# Mutations at the interface of a minibinder and a peptidase A2 domain-containing protein

Target, a peptidase A2 domain-containing protein from a Dehalococcoidia bacterium: MDYKYSKRFDPPAPVVELSICAPLSNASTSSVALVDSGADITVVPEPIISRLRLRRVDSMSASGFGKGVIEATVYSAILGVEGILNPKIYRILSWNEDYALIGRDLLNKLIAVLNGPNEELGLREV

Starting minibinder, 63 residues: ELSLKATLYKKDGTPAYSQRIPIDDDDTEEELIQMIRDINAYFEDLREENPDVVSLRIELVED

Predicted starting complex, target first:
């Protein structure tokens, strides 16, 4: 499946729609998600945590949020990418941006092709 | 294909809600246990707000 890079970002960036749902619930939402192989773990916008009432299940030390090492709240959520990844439970973090990061927790299950000259992202399940 | 099937039950024994969550072939035992633990945590929250929901069953099912 090929996706155009998003010009919301400068320079344009590889994005897809990430679906997010709480376990034991039929309520869902989606977020624009940046494909980010530098992220260990997927991160979602904080308003989604409250909208879906995602459960805090742990805390962990995390870095790369511009504040050194912080204690981050870990949530449990069902994540998917339509037509690419079936919905499954993951443990995720949140942040104050209005877009998500898809980290290696999801990306290591996929073949991702970054075609910078054409500003296209190719994704498929292995 | 295998899934975890989570079913919520009411006091009268009838199901209130059911959800299937796929398991990947490469999921470890630790990851599976963690998924079950997380589902149970959501059940406990839901039960507090919905007193008619009294139990949760989690089954390994084949599609």
């Amino acid at each position: 499946m090929d996706y155009k890079y998003s010009k919301r970002f400068d320079p344009p960036a590889p994005v897809v729609e990430l679906s997010i749902c709480a376990p034991l619930s039929n309520a869902s939402t989606s977020s624009v998600a940046l494909v980010d192989s530098g992220a260990d773990i997927t991160v979602v916008p904080e308003p989604i945590i409250s909208r879906l009432r995602l459960r805090r299940v742990d805390s962990m030390s995390a870095s790369g949020f511009g504040k050194g090492v912080i204690e981050a709240t870990v949530y449990s959520a069902i994540l998917g990418v339509e037509g690419i990844l079936n919905p499954k439970i993951y443990r995720i973090l949140s942040w104050n941006e209005d877009y998500a990061l898809i980290g290696r927790d999801l990306l290591n299950k996929l073949i991702a092709v970054l075609n910078g000259p054409n500003e296209e992202l190719g994704l498929r399940e292995v | 294909e295998l899934s975890l099937k989570a079913t919520l039950y009411k006091k009268d024994g009838t199901p209130a809600y059911s959800q299937r969550i796929p398991i990947d072939d490469d999921d470890t035992e630790e990851e599976l246990i963690q998924m079950i633990r997380d589902i149970n945590a959501y059940f406990e929250d839901l039960r507090e707000e919905n007193p008619d929901v009294v139990s949760l069953r989690i089954e390994l099912v084949e599609d």

The site combines the target's Ala22–Asn26 loop, its nonpolar strand residues Ile78 and Ile89, and Ser76, with the basic residues Arg53, Arg55, Lys88, Arg91 and Lys109. The binder meets it with its second strand, the following loop and its helix.

All structures and changes in binding are computed, not measured. Mutations are in the binder, and each variant is compared with the parent sequence, the best design up to that point.

## The second strand and the helix

For p.Tyr17His/p.Ile21Leu/p.Glu49Asp, the predicted verdict is a loss. Binder strand residue Tyr17 lies along target Leu24, Ser25 and Asn26, hydrogen-bonding to the backbone of the last two. The shorter histidine loses these bonds and the Asn26 contact. The other mutations preserve their contacts, making position 17 the likeliest cause.

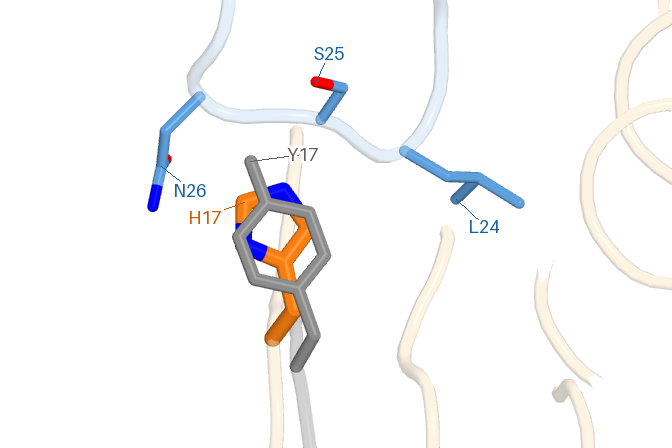
p.Tyr17His near target Leu24, Ser25 and Asn26, with the old side chain gray, the new one orange and target residues blue. Only one of the repeated predictions is pictured each time, with dashes for its possible hydrogen bonds; only those that persist from model to model count as bonds in the text.

Variant p.Gln34Arg/p.Tyr42His has a predicted loss of affinity. Binder Tyr42, on the helix, fits among target Ala22, Pro23, Leu54, Arg55 and Ser76 and bonds to the backbone of Arg55 and Ser76. Histidine no longer reaches Ala22, Leu54 or the Arg55 backbone. Binder Arg34 also brings a like charge near target Arg91, so either mutation could contribute.

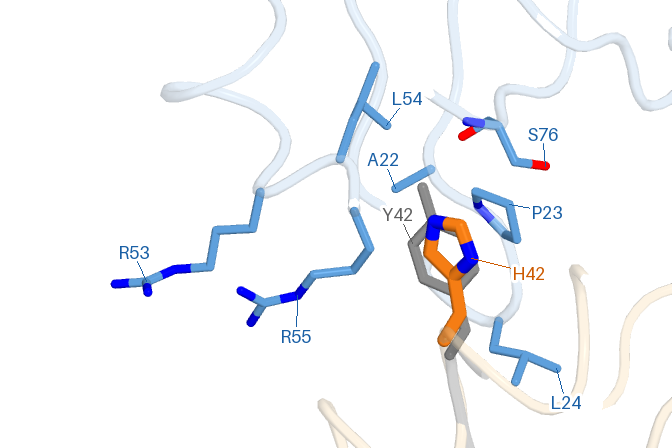
p.Tyr42His with target Ala22, Pro23, Leu54, Arg55 and Ser76.

When p.Tyr42Phe/p.Phe43Trp is introduced, modelled binding weakens. Binder Phe42 retains the ring's packing but forms no hydrogen bonds, while position 43 only grazes target Leu24 before and after. This points to a role for the tyrosine hydroxyl.

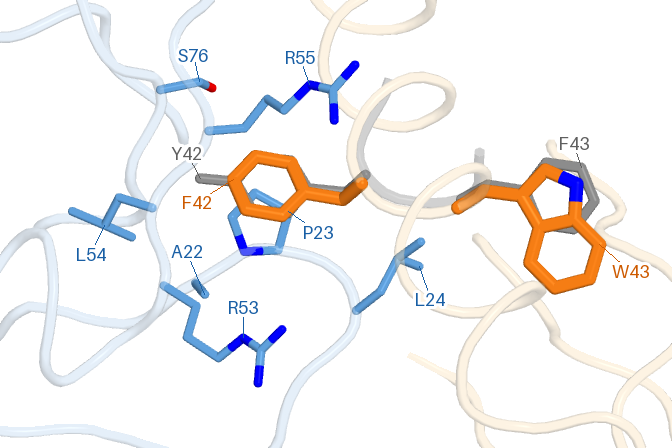
p.Tyr42Phe/p.Phe43Trp with target Pro23, Leu24, Arg55 and Ser76.

The prediction for p.Glu1Asp/p.Met35Gln/p.Tyr42Phe is reduced binding. The binder's first residue loses a marginal contact with target Asn86, and Gln35 rests on target Ile89 as methionine does. Binder Phe42 again lacks the hydrogen bonds and here also misses target Ala22.

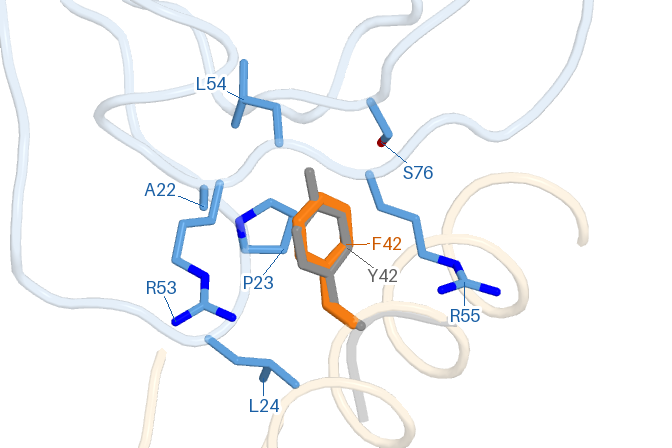
p.Tyr42Phe with target Ala22, Pro23, Arg55 and Ser76.

## The helix and the preceding loop

For p.Asp38Asn/p.Ile39Met/p.Glu49Leu, the computed verdict is a large loss. Binder Asn38 keeps the hydrogen bond to target Ser76, but neutralizing positions 38 and 49 removes salt bridges to target Arg91 and Arg53. Binder Met39 only brushes target Leu24 and Ile89, which isoleucine contacts firmly. Charge pairing and nonpolar fit probably both suffer.

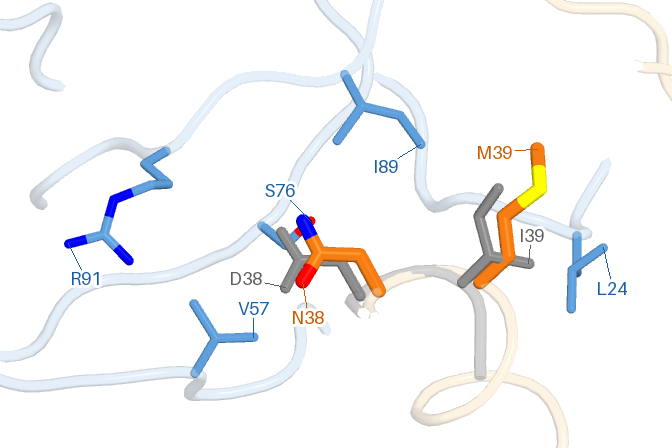
p.Asp38Asn/p.Ile39Met with target Leu24, Ser76, Ile89 and Arg91.

The predicted outcome of p.Asp38Asn/p.Ile39Phe is lower affinity. Binder Phe39 maintains contact with target Leu24 and Ile89, but Asn38 leaves target Ser76 and Arg91 for the Ile89 backbone. Binder Asp24 also loses its salt bridge to target Lys109. New hydrogen bonds to target Asn86 and Lys88 apparently do not compensate.

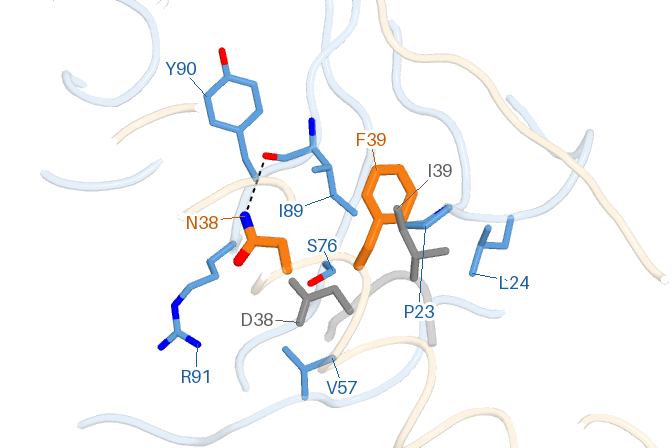
p.Asp38Asn/p.Ile39Phe with target Leu24, Ser76, Ile89 and Arg91.

With p.Asp26Pro/p.Tyr42Lys introduced, predicted binding is greatly weakened. The binder cannot be placed reliably, so its new contacts are unknown. Proline removes the loop carboxylate that pairs with target Lys109, and lysine substitutes a positive charge for the ring beside target Arg55. Either is plausibly disruptive.

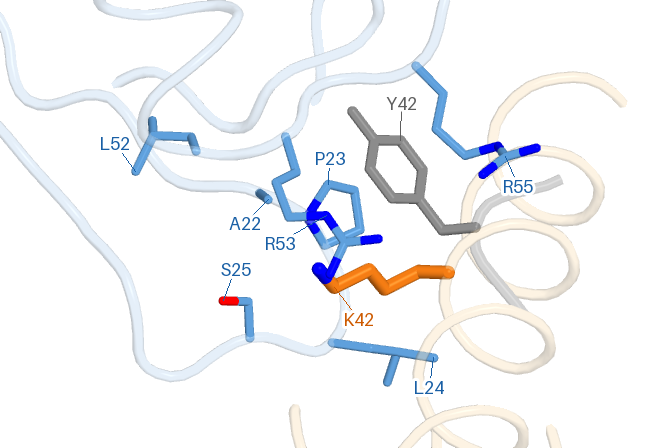
p.Tyr42Lys with target Ala22, Pro23, Arg53 and Arg55.

Variant p.Tyr17Ile/p.Tyr42Phe is expected to reduce binding. Both replacements retain much of the packing, but neither side chain can hydrogen-bond to the target backbone. Added contacts from binder Leu46 and Leu56 to target Leu24 seem a poor exchange.

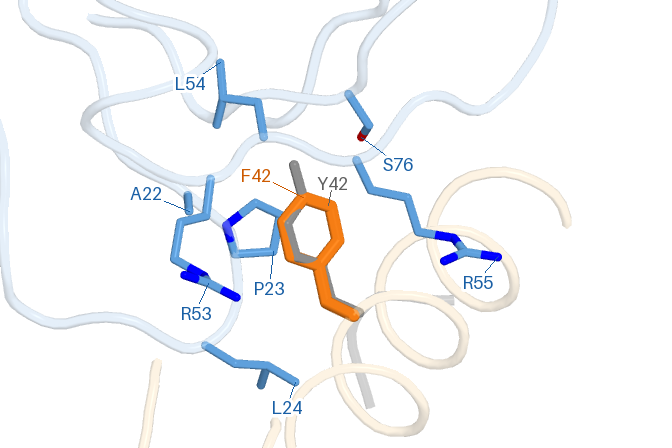
p.Tyr42Phe with target Pro23, Leu54, Arg55 and Ser76.

## The surfaces around target Leu24 and Ile89

For p.Gln34Arg/p.Met35Gln/p.Leu46Val, the predicted verdict is a gain, and this becomes the parent sequence. On the binder helix, Val46 settles against target Leu24, which leucine only skims, and binder Leu56 joins it. Binder Gln35 stays on target Ile89, and Arg34 lies against target Arg91 despite their like charges. Closer packing around Leu24 may explain the gain, although no mutation is isolated.

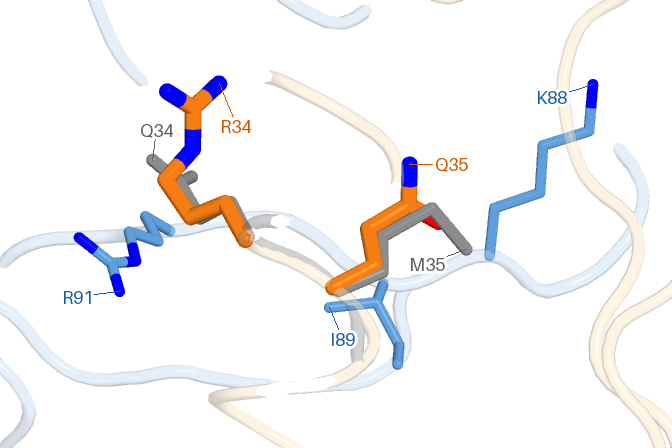
p.Gln34Arg/p.Met35Gln with target Lys88, Ile89 and Arg91.

Variant p.Ile21Tyr/p.Glu44Lys/p.Val46Gly has a large predicted loss of affinity. Binder Tyr21 gains a bond to the target Leu24 backbone but gives up Lys88, and Lys44 loses a faint contact with target Arg55. Binder Gly46 and Leu56 both leave target Leu24. Glycine removes nonpolar surface and may also destabilize the helix.

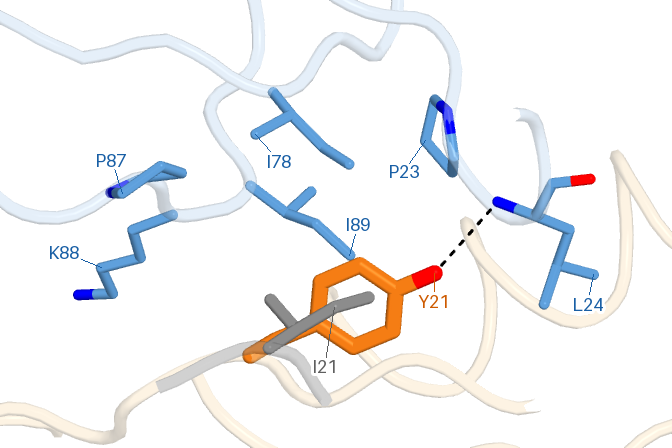
p.Ile21Tyr with target Leu24, Ile78, Lys88 and Ile89.

When p.Ile39Met/p.Ala41Lys/p.Glu49Thr is introduced, computed binding is weakened. Binder Met39 keeps its partners. Binder Lys41 moves from target Arg55 to Val57 and pairs with Asp58, but approaches the positive Arg91. Binder Thr49 trades the salt bridge to target Arg53 for a hydrogen bond to Arg55, and binder Asp24 loses target Lys109. The net charge match is probably poorer.

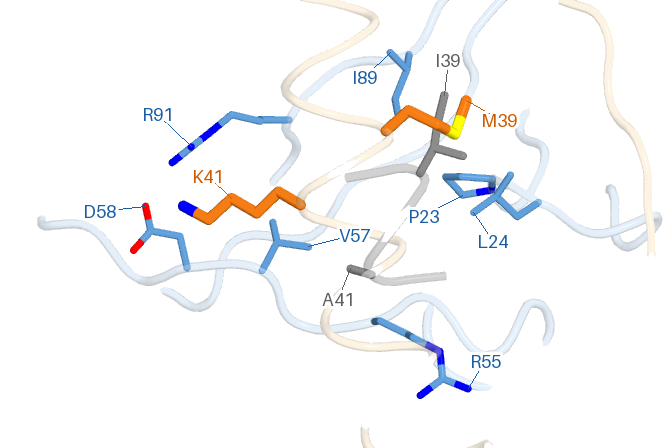
p.Ile39Met/p.Ala41Lys with target Leu24, Val57, Asp58, Ile89 and Arg91.

The prediction for p.Ala6Tyr/p.Tyr42Met/p.Glu49Ala is sharply reduced binding. Binder Tyr6, on the first strand, makes fuller contact with target Leu24. However, Met42 lacks the tyrosine's hydrogen bonds and some of its packing, Ala49 cannot pair with target Arg53, and binder Asp38 leaves target Ser76. The helix appears to lose its hold along much of its length.

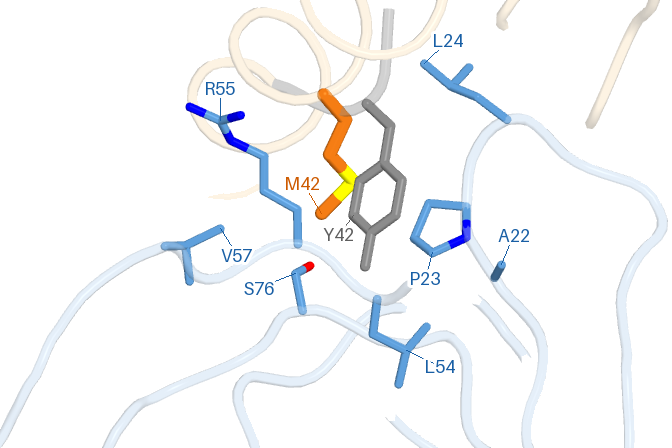
p.Tyr42Met with target Ala22, Pro23, Leu54, Arg55 and Ser76.

For p.Tyr17His/p.Asp24Pro/p.Asp45Met, the modelled verdict is a large loss. Binder His17 again makes no bond to the target backbone. Binder Pro24 forfeits the salt bridges to target Lys88 and Lys109, and Met45 touches target Arg55 without pairing with its charge. Removing acids from opposite this basic surface probably compounds the effect at position 17.

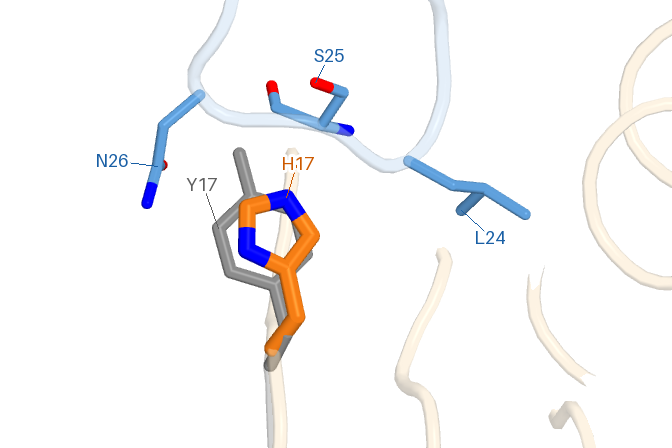
p.Tyr17His with target Leu24, Ser25 and Asn26.

The predicted outcome of p.Ile21Val/p.Tyr42Leu is a large drop in affinity. The modelled placement is too uncertain for contacts to explain it. Valine shortens the side chain facing target Ile78 and Ile89, and leucine lacks tyrosine's ring and hydroxyl, so both sites may be underfilled.

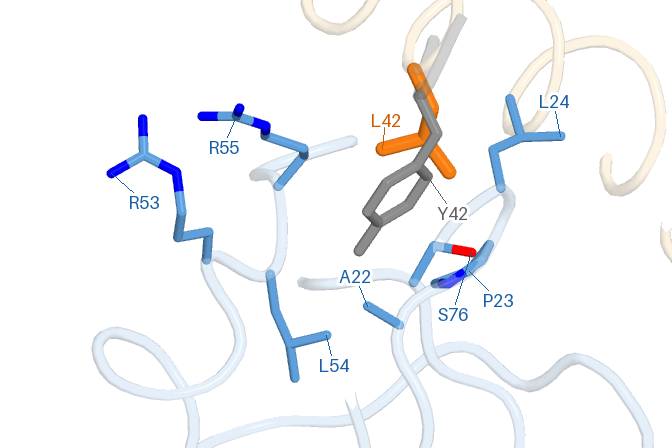
p.Tyr42Leu with target Pro23, Leu54, Arg55 and Ser76.

With p.Ala6Tyr/p.Ala41Val/p.Val46Leu introduced, predicted binding is essentially unchanged. Binder Tyr6 reaches target Leu24 and Ile89, Val41 shifts from target Arg55 to Val57, and Leu46 loosens from Leu24. Binder Asp24 and Asp38 lose target Lys109 and Ser76, respectively. Added nonpolar contact may offset these losses, and the parent sequence is retained.

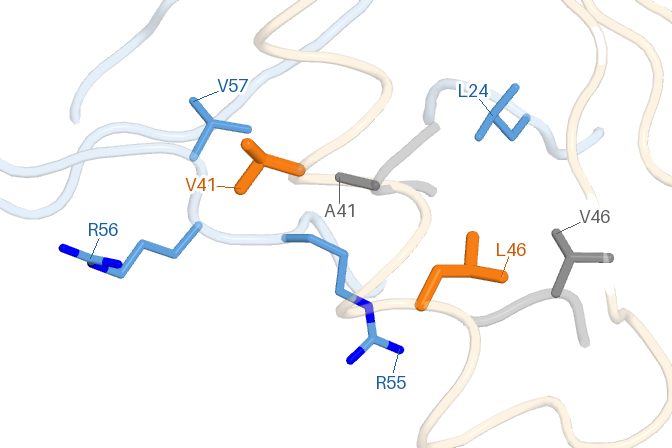
p.Ala41Val/p.Val46Leu with target Leu24, Arg55 and Val57.

## Backbone contacts and neighboring side chains

Variant p.Pro22Ala/p.Ile39Leu is predicted to enhance binding greatly and becomes the parent sequence. Binder Pro22, on the second strand, has no amide hydrogen and only skims target residues 86–88. Alanine supplies one, forming a backbone-to-backbone hydrogen bond with target Pro87 while resting against Asn86. Binder Leu39 keeps target Leu24 and Ile89, and binder Leu8 gains Leu24 as Val46 loses it. The new backbone bond is a plausible explanation, but a better fit of leucine may contribute.

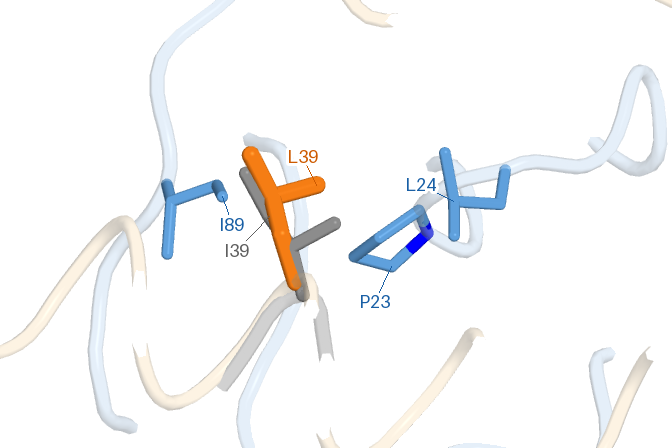
p.Ile39Leu with target Pro23, Leu24 and Ile89.

For p.Tyr17Gly/p.Tyr42Ala, the computed verdict is a loss. Binder Gly17 makes no lasting contact, and Ala42 retains only target Pro23 and Leu24. The hydrogen bonds of both tyrosines disappear. The contacts do not explain why the loss is milder than in some variants with larger residues at position 42.

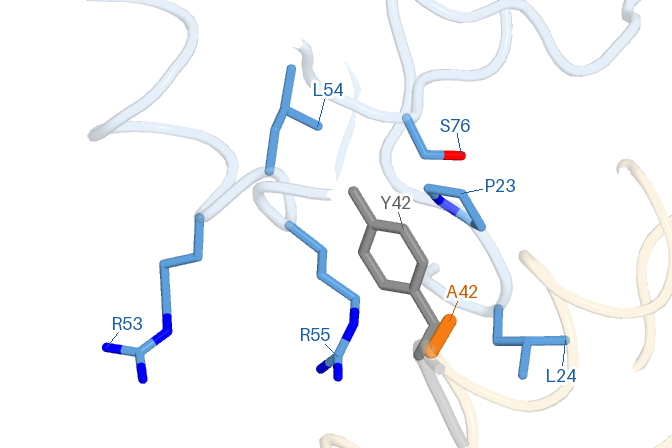
p.Tyr42Ala with target Pro23, Leu24, Leu54, Arg55 and Ser76.

Variant p.Arg20Leu/p.Ala41Leu has little predicted effect on affinity and is not carried forward. Binder Arg20 has no stable partner, and leucine only grazes target Pro87. Binder Leu41 meets target Arg55 as alanine does, while binder Gln35 gains a hydrogen bond to target Lys88. Both mutated positions appear peripheral.

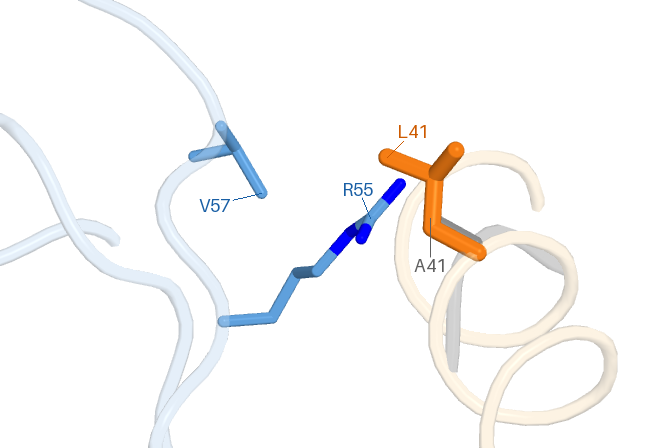
p.Ala41Leu with target Arg55 and Val57.

When p.Gln19Asn/p.Leu39Val is introduced, modelled binding weakens. Binder Asn19 keeps the bond to the target Leu24 backbone but loses Ser25 and Pro23, and Val39 no longer reaches target Ile89. Binder Tyr17 also loses its bond to target Asn26. Each replacement is one carbon smaller, suggesting that reach matters.

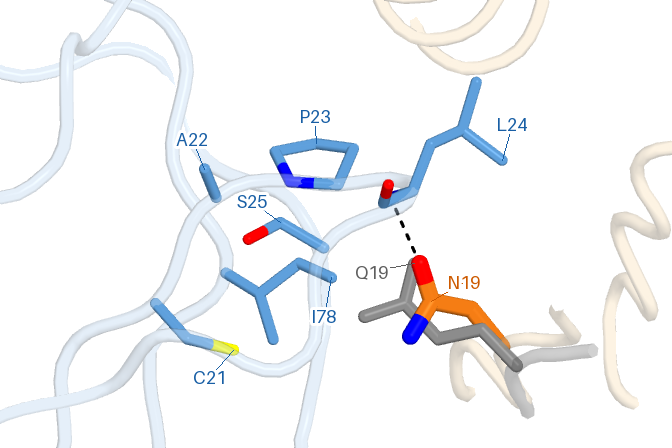
p.Gln19Asn with target Pro23, Leu24 and Ser25.

## The complete interface

The best design carries p.Pro22Ala/p.Gln34Arg/p.Met35Gln/p.Ile39Leu/p.Leu46Val. Its interface is modelled with confidence, and it is predicted to bind far better than the starting minibinder.

Final sequence: ELSLKATLYKKDGTPAYSQRIAIDDDDTEEELIRQIRDLNAYFEDVREENPDVVSLRIELVED

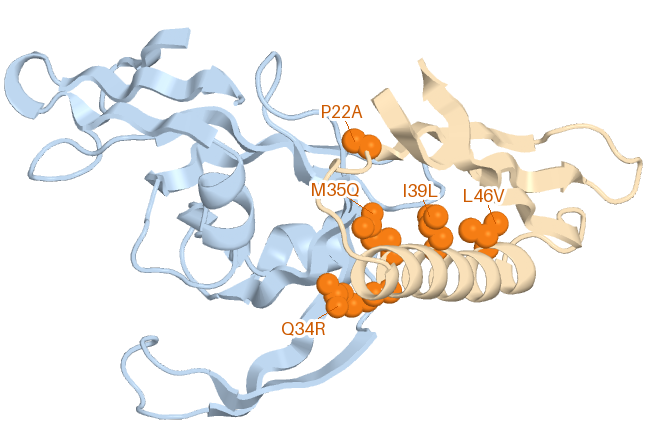
The final complex, with the target pale blue, the binder pale orange and side chains that differ from the start shown as orange spheres.

Because mutations occur in combination, the preferences at single positions are inferences. The predictions favor a binder that engages the target's exposed backbone: tyrosines at 17 and 42, glutamine at 19, and a residue with a free backbone amide, such as alanine, at 22. Every variant replacing either tyrosine fares worse, even when phenylalanine preserves the ring at 42.

They also favor medium-sized aliphatic side chains against target Leu24, Ile78 and Ile89, notably binder Ile21 and Leu39, supported by Leu8 and Leu56. The target's basic residues are best matched by acids, with binder Asp24 and Asp27 facing target Lys88, Asp24 also reaching Lys109, and Asp38, Asp45 and Glu49 facing Arg91, Arg55 and Arg53, respectively. Binder positions 20 and 41 appear to tolerate leucine, and Arg34 is accommodated despite its charge.

The changes to avoid, on these predictions, are removing the tyrosine hydroxyls, neutralizing the paired acids, shortening the side chains at 19, 21 or 39, and placing proline at 22 or in the acidic loop.